Minibinder edits against a 4Fe-4S dicluster domain-containing protein

The target, a 4Fe-4S dicluster domain-containing protein: MPSKKLPKIDTELCIGCGHCIMACPLGVLKLENKKSVVIAPEKCDSEGRCIAACPMHAIAHLEDKEY

The starting binder, 81 residues long: SLRDDLLDLRDLFAELAVEDSKEEQFMLYVRKAVPIRRIYLRAKNDDSIMNFIYDMGEAHDYKESAPSFVRLIDALILQNN

Here is the predicted structure of the unmutated complex.
Amino acid sequence: MPSKKLPKIDTELCIGCGHCIMACPLGVLKLENKKSVVIAPEKCDSEGRCIAACPMHAIAHLEDKEY
Amino acid sequence: SLRDDLLDLRDLFAELAVEDSKEEQFMLYVRKAVPIRRIYLRAKNDDSIMNFIYDMGEAHDYKESAPSFVRLIDALILQNN
Repeated sequence: MPSKKLPKIDTELCIGCGHCIMACPLGVLKLENKKSVVIAPEKCDSEGRCIAACPMHAIAHLEDKEY
Repeated sequence: SLRDDLLDLRDLFAELAVEDSKEEQFMLYVRKAVPIRRIYLRAKNDDSIMNFIYDMGEAHDYKESAPSFVRLIDALILQNN
């Protein structure tokens, strides 16, 4: 199974503002139930733009995950 | 103050509305994180503020929506004056 560094979203910290989604040019994230979720892990380039854009630091790092 | 943070966010959306560079648009998203955090922490119990935050989350394109967000922020400033 392939793996790569993907965002880990802390759903307790996420406020649903969408900044991580707008900061990602590849369409990796989407809002579901007012929380950011990874919907297209195959598209992620592991650059961490979402980390920089999150006002609540709900995405603090990338983790190796199978996709 | 909440007013100052709303004004900061408003100005960043106004800059975004006319910014064509993708790299500069990304930097504006990063800069908006500070006022958004401060607004949320001050006013998370205000339904009008939270509805605005959710409207941002539902937007398809912040640059295209930025003039509307400027107007919404202006209304929030008047409401919380």

The site combines target loop residues Ile15, Cys17, Lys34, Pro55 and Met56 with helical residues His19, Met22, Ala23, Arg49 and Ala52. The binder meets this largely nonpolar surface with one face of helix 2, from Phe26 to Tyr40, joined by Ile53, Tyr54 and Gly57 in helix 3 and Tyr62 in helix 4. All structures and effects on binding described here are computed, not measured.

The first mutant, p.Glu58Lys, is predicted to be tolerated, with little change from the start. Binder Glu58, in helix 3, only grazes target Leu31, and the lysine makes no lasting contact, which may be why the charge reversal matters so little. Elsewhere, binder Lys32 and Arg37 gain hydrogen bonds while Ile36, Ile53 and Tyr54 lose some packing. The starting design remains the running best.

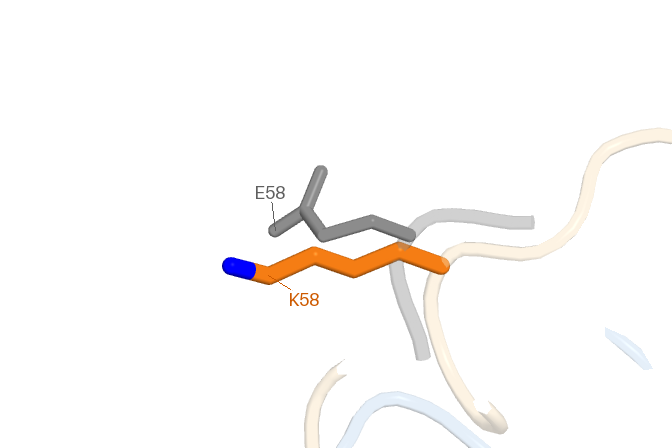
The p.Glu58Lys edit, with the old binder laid onto the new pose, the old side chain gray and the new one orange; target residues, blue in these close-ups, are too distant to be drawn here. Each close-up shows one of several predicted models, with close polar atoms joined by dashes; the text follows the consensus of the predictions, so the two can differ.

The helix 2 mutant p.Phe26Val/p.Ala33Leu/p.Ile36Leu is predicted to be severely damaging. Before the edits, binder Phe26 lies against target Ala23 and Arg49, Ala33 against Pro55, and Ile36 against His19 and Pro55. The mutant cannot be placed reliably on the target. All three replacements are hydrophobic, so size and shape probably matter here, though no single edit can be blamed.

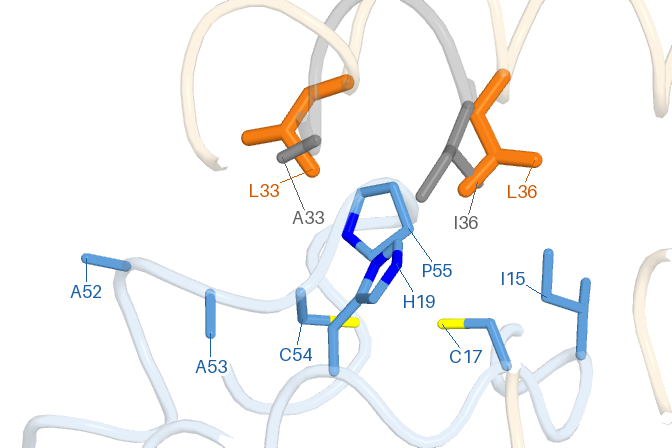
The p.Ala33Leu and p.Ile36Leu edits, with target residues including Cys17, His19 and Pro55.

For p.Gly57Trp, the prediction is also severe damage. Binder Gly57 forms a backbone-to-backbone hydrogen bond with target Cys17, and with tryptophan no credible binding pose emerges. Glycine lets two main chains approach closely, and a bulky indole probably holds them apart.

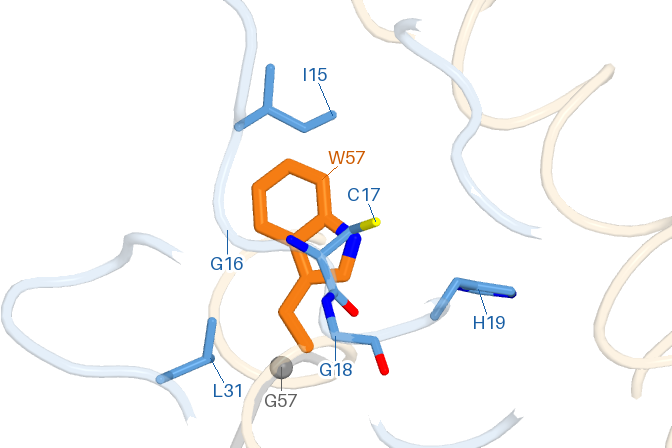
The p.Gly57Trp mutant laid onto the earlier pose, near target Ile15, Gly16, Cys17 and Gly18.

The combination p.Lys32His/p.Arg37Glu/p.Tyr62His is predicted to be advantageous and becomes the running best. Binder position 32 loses its packing on target His19, and position 37 shifts from target Pro55 to Met56. Binder His62 keeps the contact with target Met22 but gives up the tyrosine's hold on His19 and its hydrogen bond to the Cys17 backbone. Meanwhile, binder Phe26 gains contact with target Ala52, binder Met56 with target Cys17, and binder Tyr29 trades target Ala23 for His19. The smaller ring at 62 may let its neighbours settle closer, but these contacts do not clearly explain the gain.

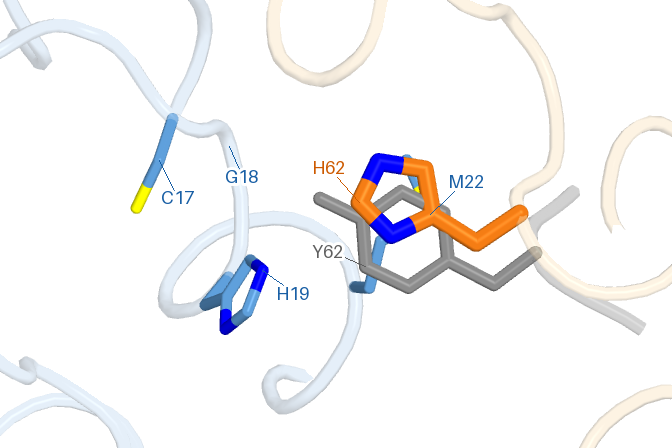
The p.Tyr62His edit, with target Cys17, Gly18, His19 and Met22.

Next, p.Phe26Met/p.Tyr29Arg/p.Ala33Gly is predicted to be damaging. Binder Met26 keeps the phenylalanine's partners and adds target Ala53, while binder Arg29 stays on target Met22 and replaces packing on His19 with a hydrogen bond. Binder Gly33 hardly reaches target Pro55. Exchanging two rings for flexible chains may cost more than the new contacts return, and glycine both removes a packing methyl group and tends to weaken helices.

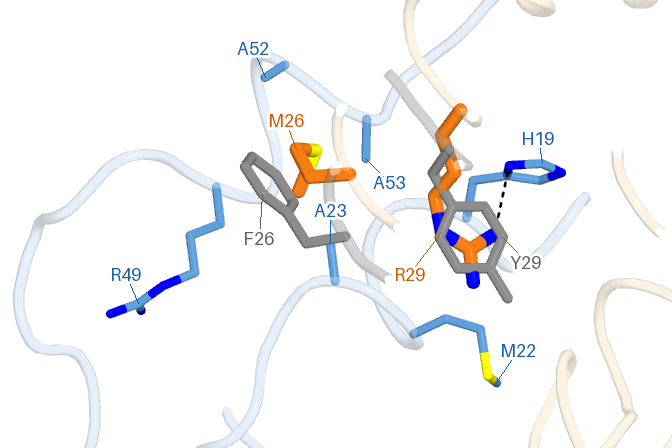
The p.Phe26Met and p.Tyr29Arg edits, with target residues including His19, Met22, Ala23 and Arg49.

Heavy damage is predicted for p.Val30Glu/p.Tyr40Phe/p.Tyr54Trp. In the running best, binder Val30 rests on target Ala52, Tyr40 on target Ile15 and Met56, and Tyr54 on target Lys34. The mutant has no dependable pose to compare. A carboxylate facing an alanine methyl group is a plausible liability, but the three edits cannot be separated here.

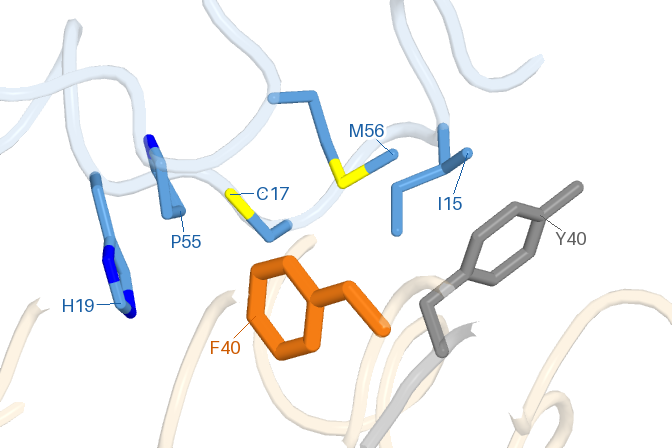
The p.Tyr40Phe edit, with target residues including Ile15, Pro55 and Met56.

The mutant p.Val30Thr/p.Met56Lys/p.Glu58Gln is predicted to be strongly damaging. Binder Thr30 loses the valine's contact with target Ala52, and Gln58 still only brushes target Leu31. Binder Lys56 replaces packing on target Cys17 with hydrogen bonds to that residue's backbone and to His19. Binder Tyr40 also bonds to target His19, while Phe26 slides from target Arg49 and Ala52 toward Met22. The added hydrogen bonds apparently do not compensate for the disturbed nonpolar packing.

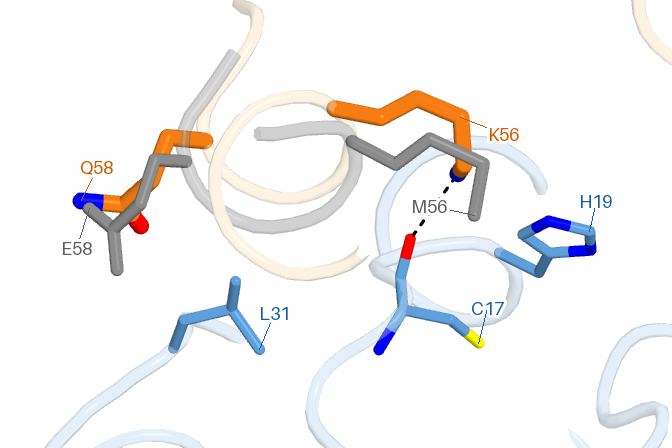
The p.Met56Lys and p.Glu58Gln edits, with target Cys17, His19 and Leu31.

On its own, p.Asp61Gly is predicted to be damaging. This binder loop position only skims target Met22 with either residue. Elsewhere, binder Ile53 loses target Ile15 and binder Met56 gains target His19. The local contacts explain little, although glycine may loosen the loop between helices 3 and 4.

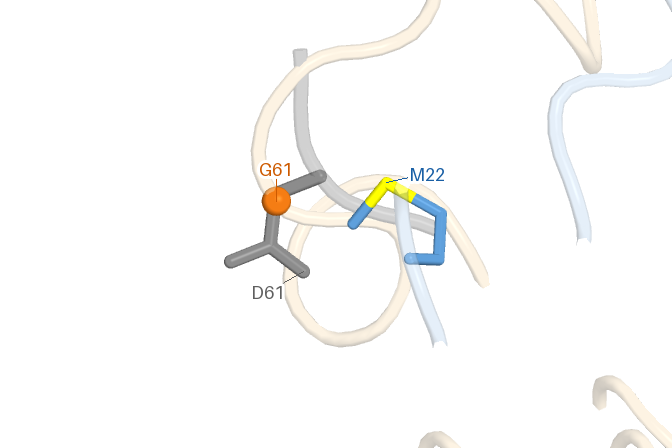
The p.Asp61Gly edit beside target Met22.

The single edit p.Tyr29Gln is predicted to be tolerated, leaving the running best unchanged. Binder Gln29 keeps the contact with target Met22 but loses His19, which binder His32 and Met56 now reach, the former with a hydrogen bond. Binder Phe26 loses target Ala52. The ring at 29 thus seems dispensable, perhaps because neighbours can take over part of its role.

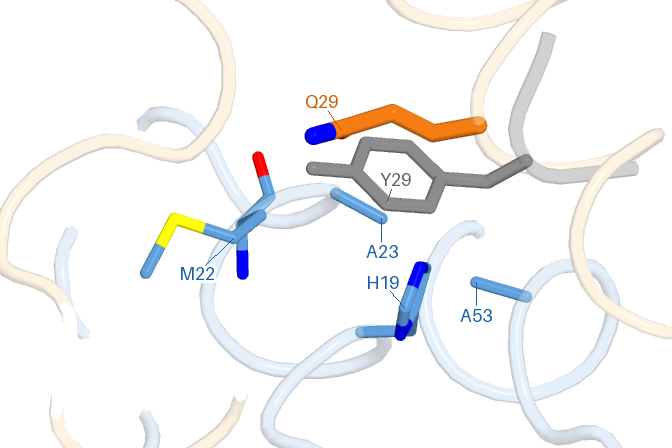
The p.Tyr29Gln edit, with target His19, Met22, Ala23 and Ala53.

With p.Phe26Gln/p.Tyr40Asp/p.Asp61Glu, the predicted damage is large, and no convincing complex forms. The edits remove the binder rings at both ends of the helix 2 contact strip: Phe26 on target Ala23, Arg49 and Ala52, and Tyr40 on target Ile15 and Met56. Polar replacements suit these surfaces poorly and seem likelier causes than the lengthening of binder Asp61, which has only a glancing contact with target Met22.

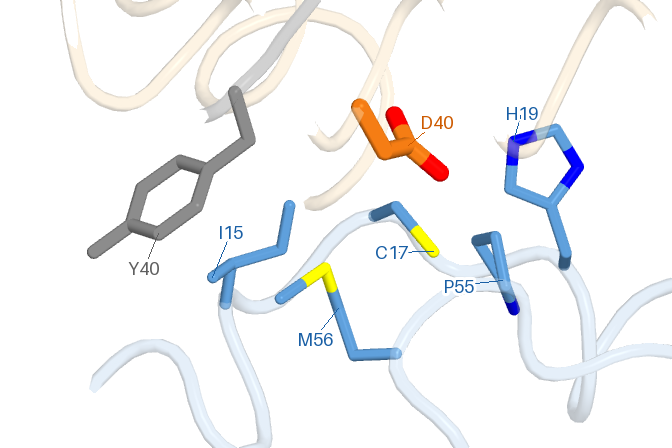
The p.Tyr40Asp edit, with target residues including Ile15, Pro55 and Met56.

The mutant p.Glu37Arg/p.Tyr54Trp/p.Val70Ile is predicted to be advantageous, and all three edits pass into the running best. Restored binder Arg37 spans target Pro55 and Met56, whereas glutamate reaches only the latter. Binder Trp54 keeps the packing on target Lys34 and adds a hydrogen bond to the Ile15 backbone, presumably through its indole NH. Binder position 70, in helix 4, stays off the interface. Credit cannot be divided, but the result suggests that Trp54 alone does not account for the earlier failure of a mutant containing it.

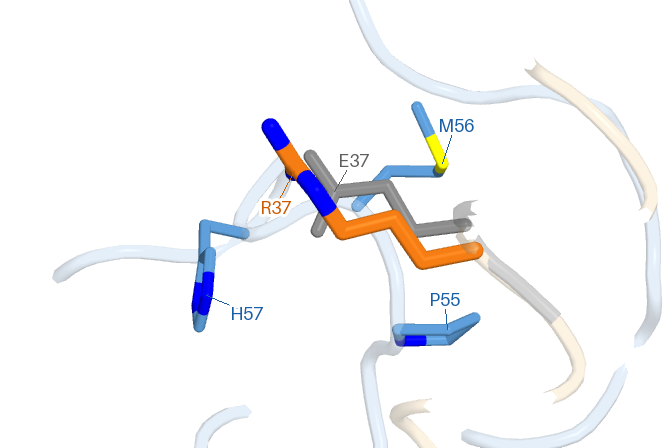
The p.Glu37Arg edit, with target Pro55, Met56 and His57.

In turn, p.Ala33His/p.Arg37Met/p.His62Phe is predicted to be highly damaging. Binder His33 touches target His19 as well as Pro55, Met37 keeps Pro55 but loses target Met56, and Phe62 stays on target Met22. Contacts shift along helix 2: binder Phe26, Val30 and Ile36 lose target Arg49, Ala52 and Pro55, respectively, while binder Tyr29 gains a hydrogen bond to the target Cys17 backbone. A ring in place of the small Ala33 may push the helix out of its seat.

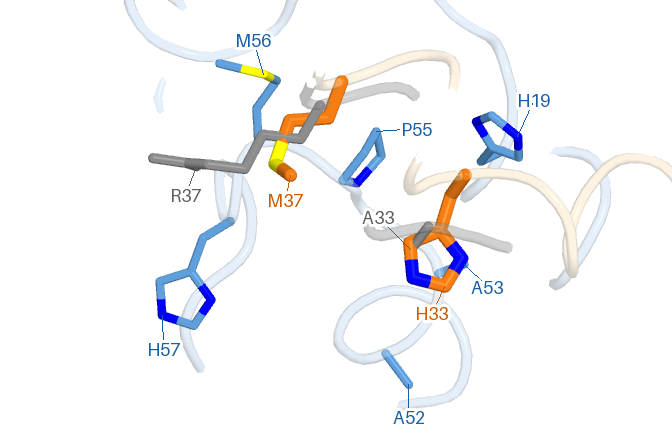
The p.Ala33His and p.Arg37Met edits, with target residues including His19, Pro55 and Met56.

The prediction for p.Tyr29Phe/p.Ile53Leu/p.Glu58Gln is severely damaging, with no trustworthy pose. Beforehand, binder Tyr29 contacts target His19 and Met22, Ile53 fits against target Ile15 and Cys17, and Glu58 is marginal near target Leu31. Since positions 29 and 58 have each tolerated another substitution, suspicion falls on the altered branching at 53, although that edit is not isolated.

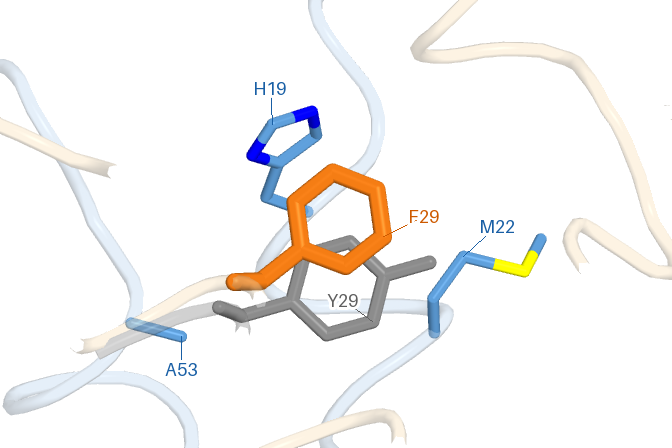
The p.Tyr29Phe mutant laid onto the earlier pose, with target His19, Met22 and Ala53.

The mutant p.Glu23Leu/p.Ile36Val/p.Ile53Met is likewise predicted to be very damaging, and its placement is unresolved. Binder Glu23 has no stable target contact to lose, but Ile36 sits on target His19 and Pro55, and Ile53 on target Ile15 and Cys17. Valine shortens one side chain and methionine unbranches the other, so either could spoil a close fit.

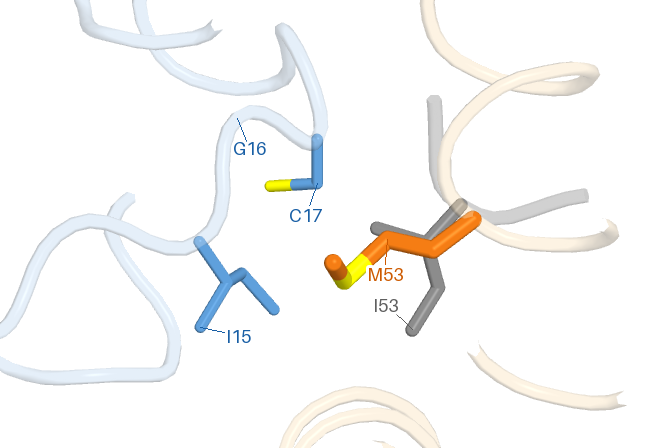
The p.Ile53Met mutant laid onto the earlier pose, with target Ile15, Gly16 and Cys17.

A damaging effect is predicted for p.Asp46Ser/p.Trp54Tyr/p.His62Gln. Binder loop position 46 stays clear of the target. Binder Tyr54 retains target Lys34 but loses the hydrogen bond to the Ile15 backbone, and binder Gln62 lets go of target Met22. Binder His60 moves onto target Gly18 and Met22 and bonds to the Cys17 backbone, apparently without making up the difference. The result fits a useful role for Trp54, His62 or both.

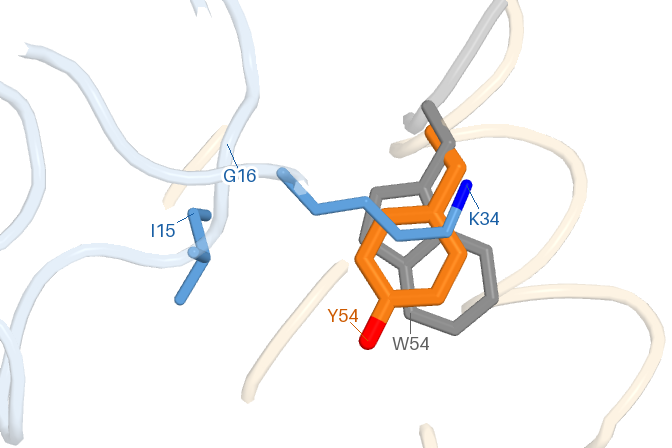
The p.Trp54Tyr edit, with target Ile15, Gly16 and Lys34.

The edit p.His32Asn is predicted to be advantageous and gives a new running best. Binder His32 has no persistent target contact in the preceding best, whereas Asn32 both packs against target His19 and hydrogen-bonds to it. Its short amide can donate or accept a hydrogen bond, which probably suits the imidazole. As this is a lone edit, the gain can be assigned to it.

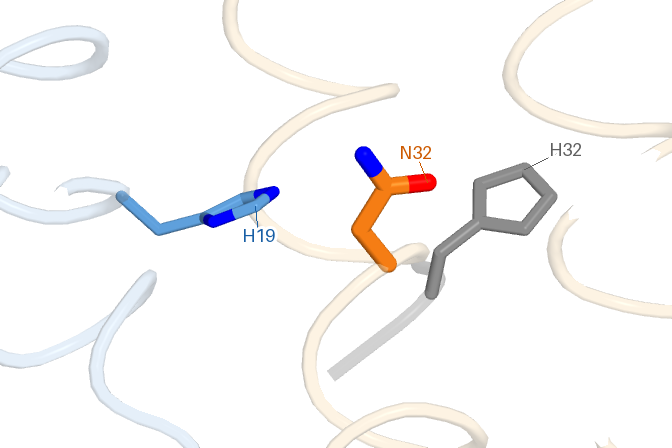
The p.His32Asn edit beside target His19.

The best design overall is this last mutant: SLRDDLLDLRDLFAELAVEDSKEEQFMLYVRNAVPIRRIYLRAKNDDSIMNFIWDMGEAHDHKESAPSFIRLIDALILQNN

Relative to the start it carries p.Lys32Asn/p.Tyr54Trp/p.Tyr62His/p.Val70Ile, with Arg37 restored. Its predicted binding is much better, and its interface is modelled with confidence.

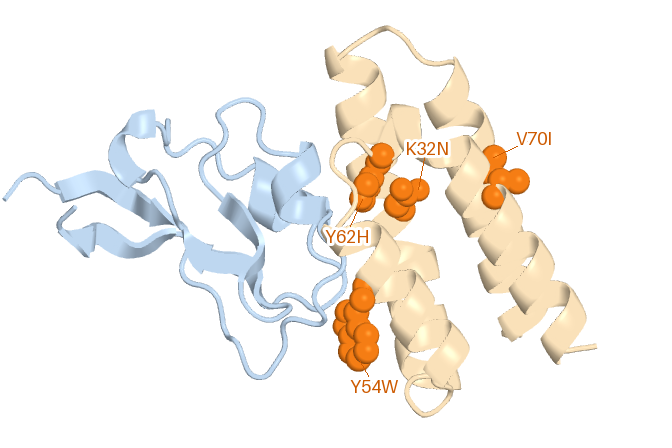
The final complex, with the target pale blue, the binder pale orange and side chains that differ from the start as orange spheres.

Against this target, the predictions favor a closely fitted nonpolar strip on binder helix 2: Phe26 on target Ala23 and Arg49, Val30 on Ala52, a small Ala33 on Pro55, Ile36 on His19 and Pro55, and Tyr40 on Ile15 and Met56. At the target's Ile15 to Cys17 loop, they favor binder Ile53 and Met56 for packing, and Gly57 for backbone approach. The preferred polar groups have specific partners: binder Asn32 with target His19, Trp54 with the Ile15 backbone, and Arg37 with the Pro55 backbone. Binder His62 covers target His19 and Met22, while position 29 accepts glutamine and position 58 lysine.

The predictions disfavor tryptophan at binder position 57 and glycine at 61, each tested alone. Less certainly, because the evidence comes from combined edits, they argue against polar residues at binder positions 26, 30, 40 and 56, a different size at 33, and even conservative replacements for Ile36 or Ile53. Extra hydrogen bonds are not favored when they come at the expense of this packing.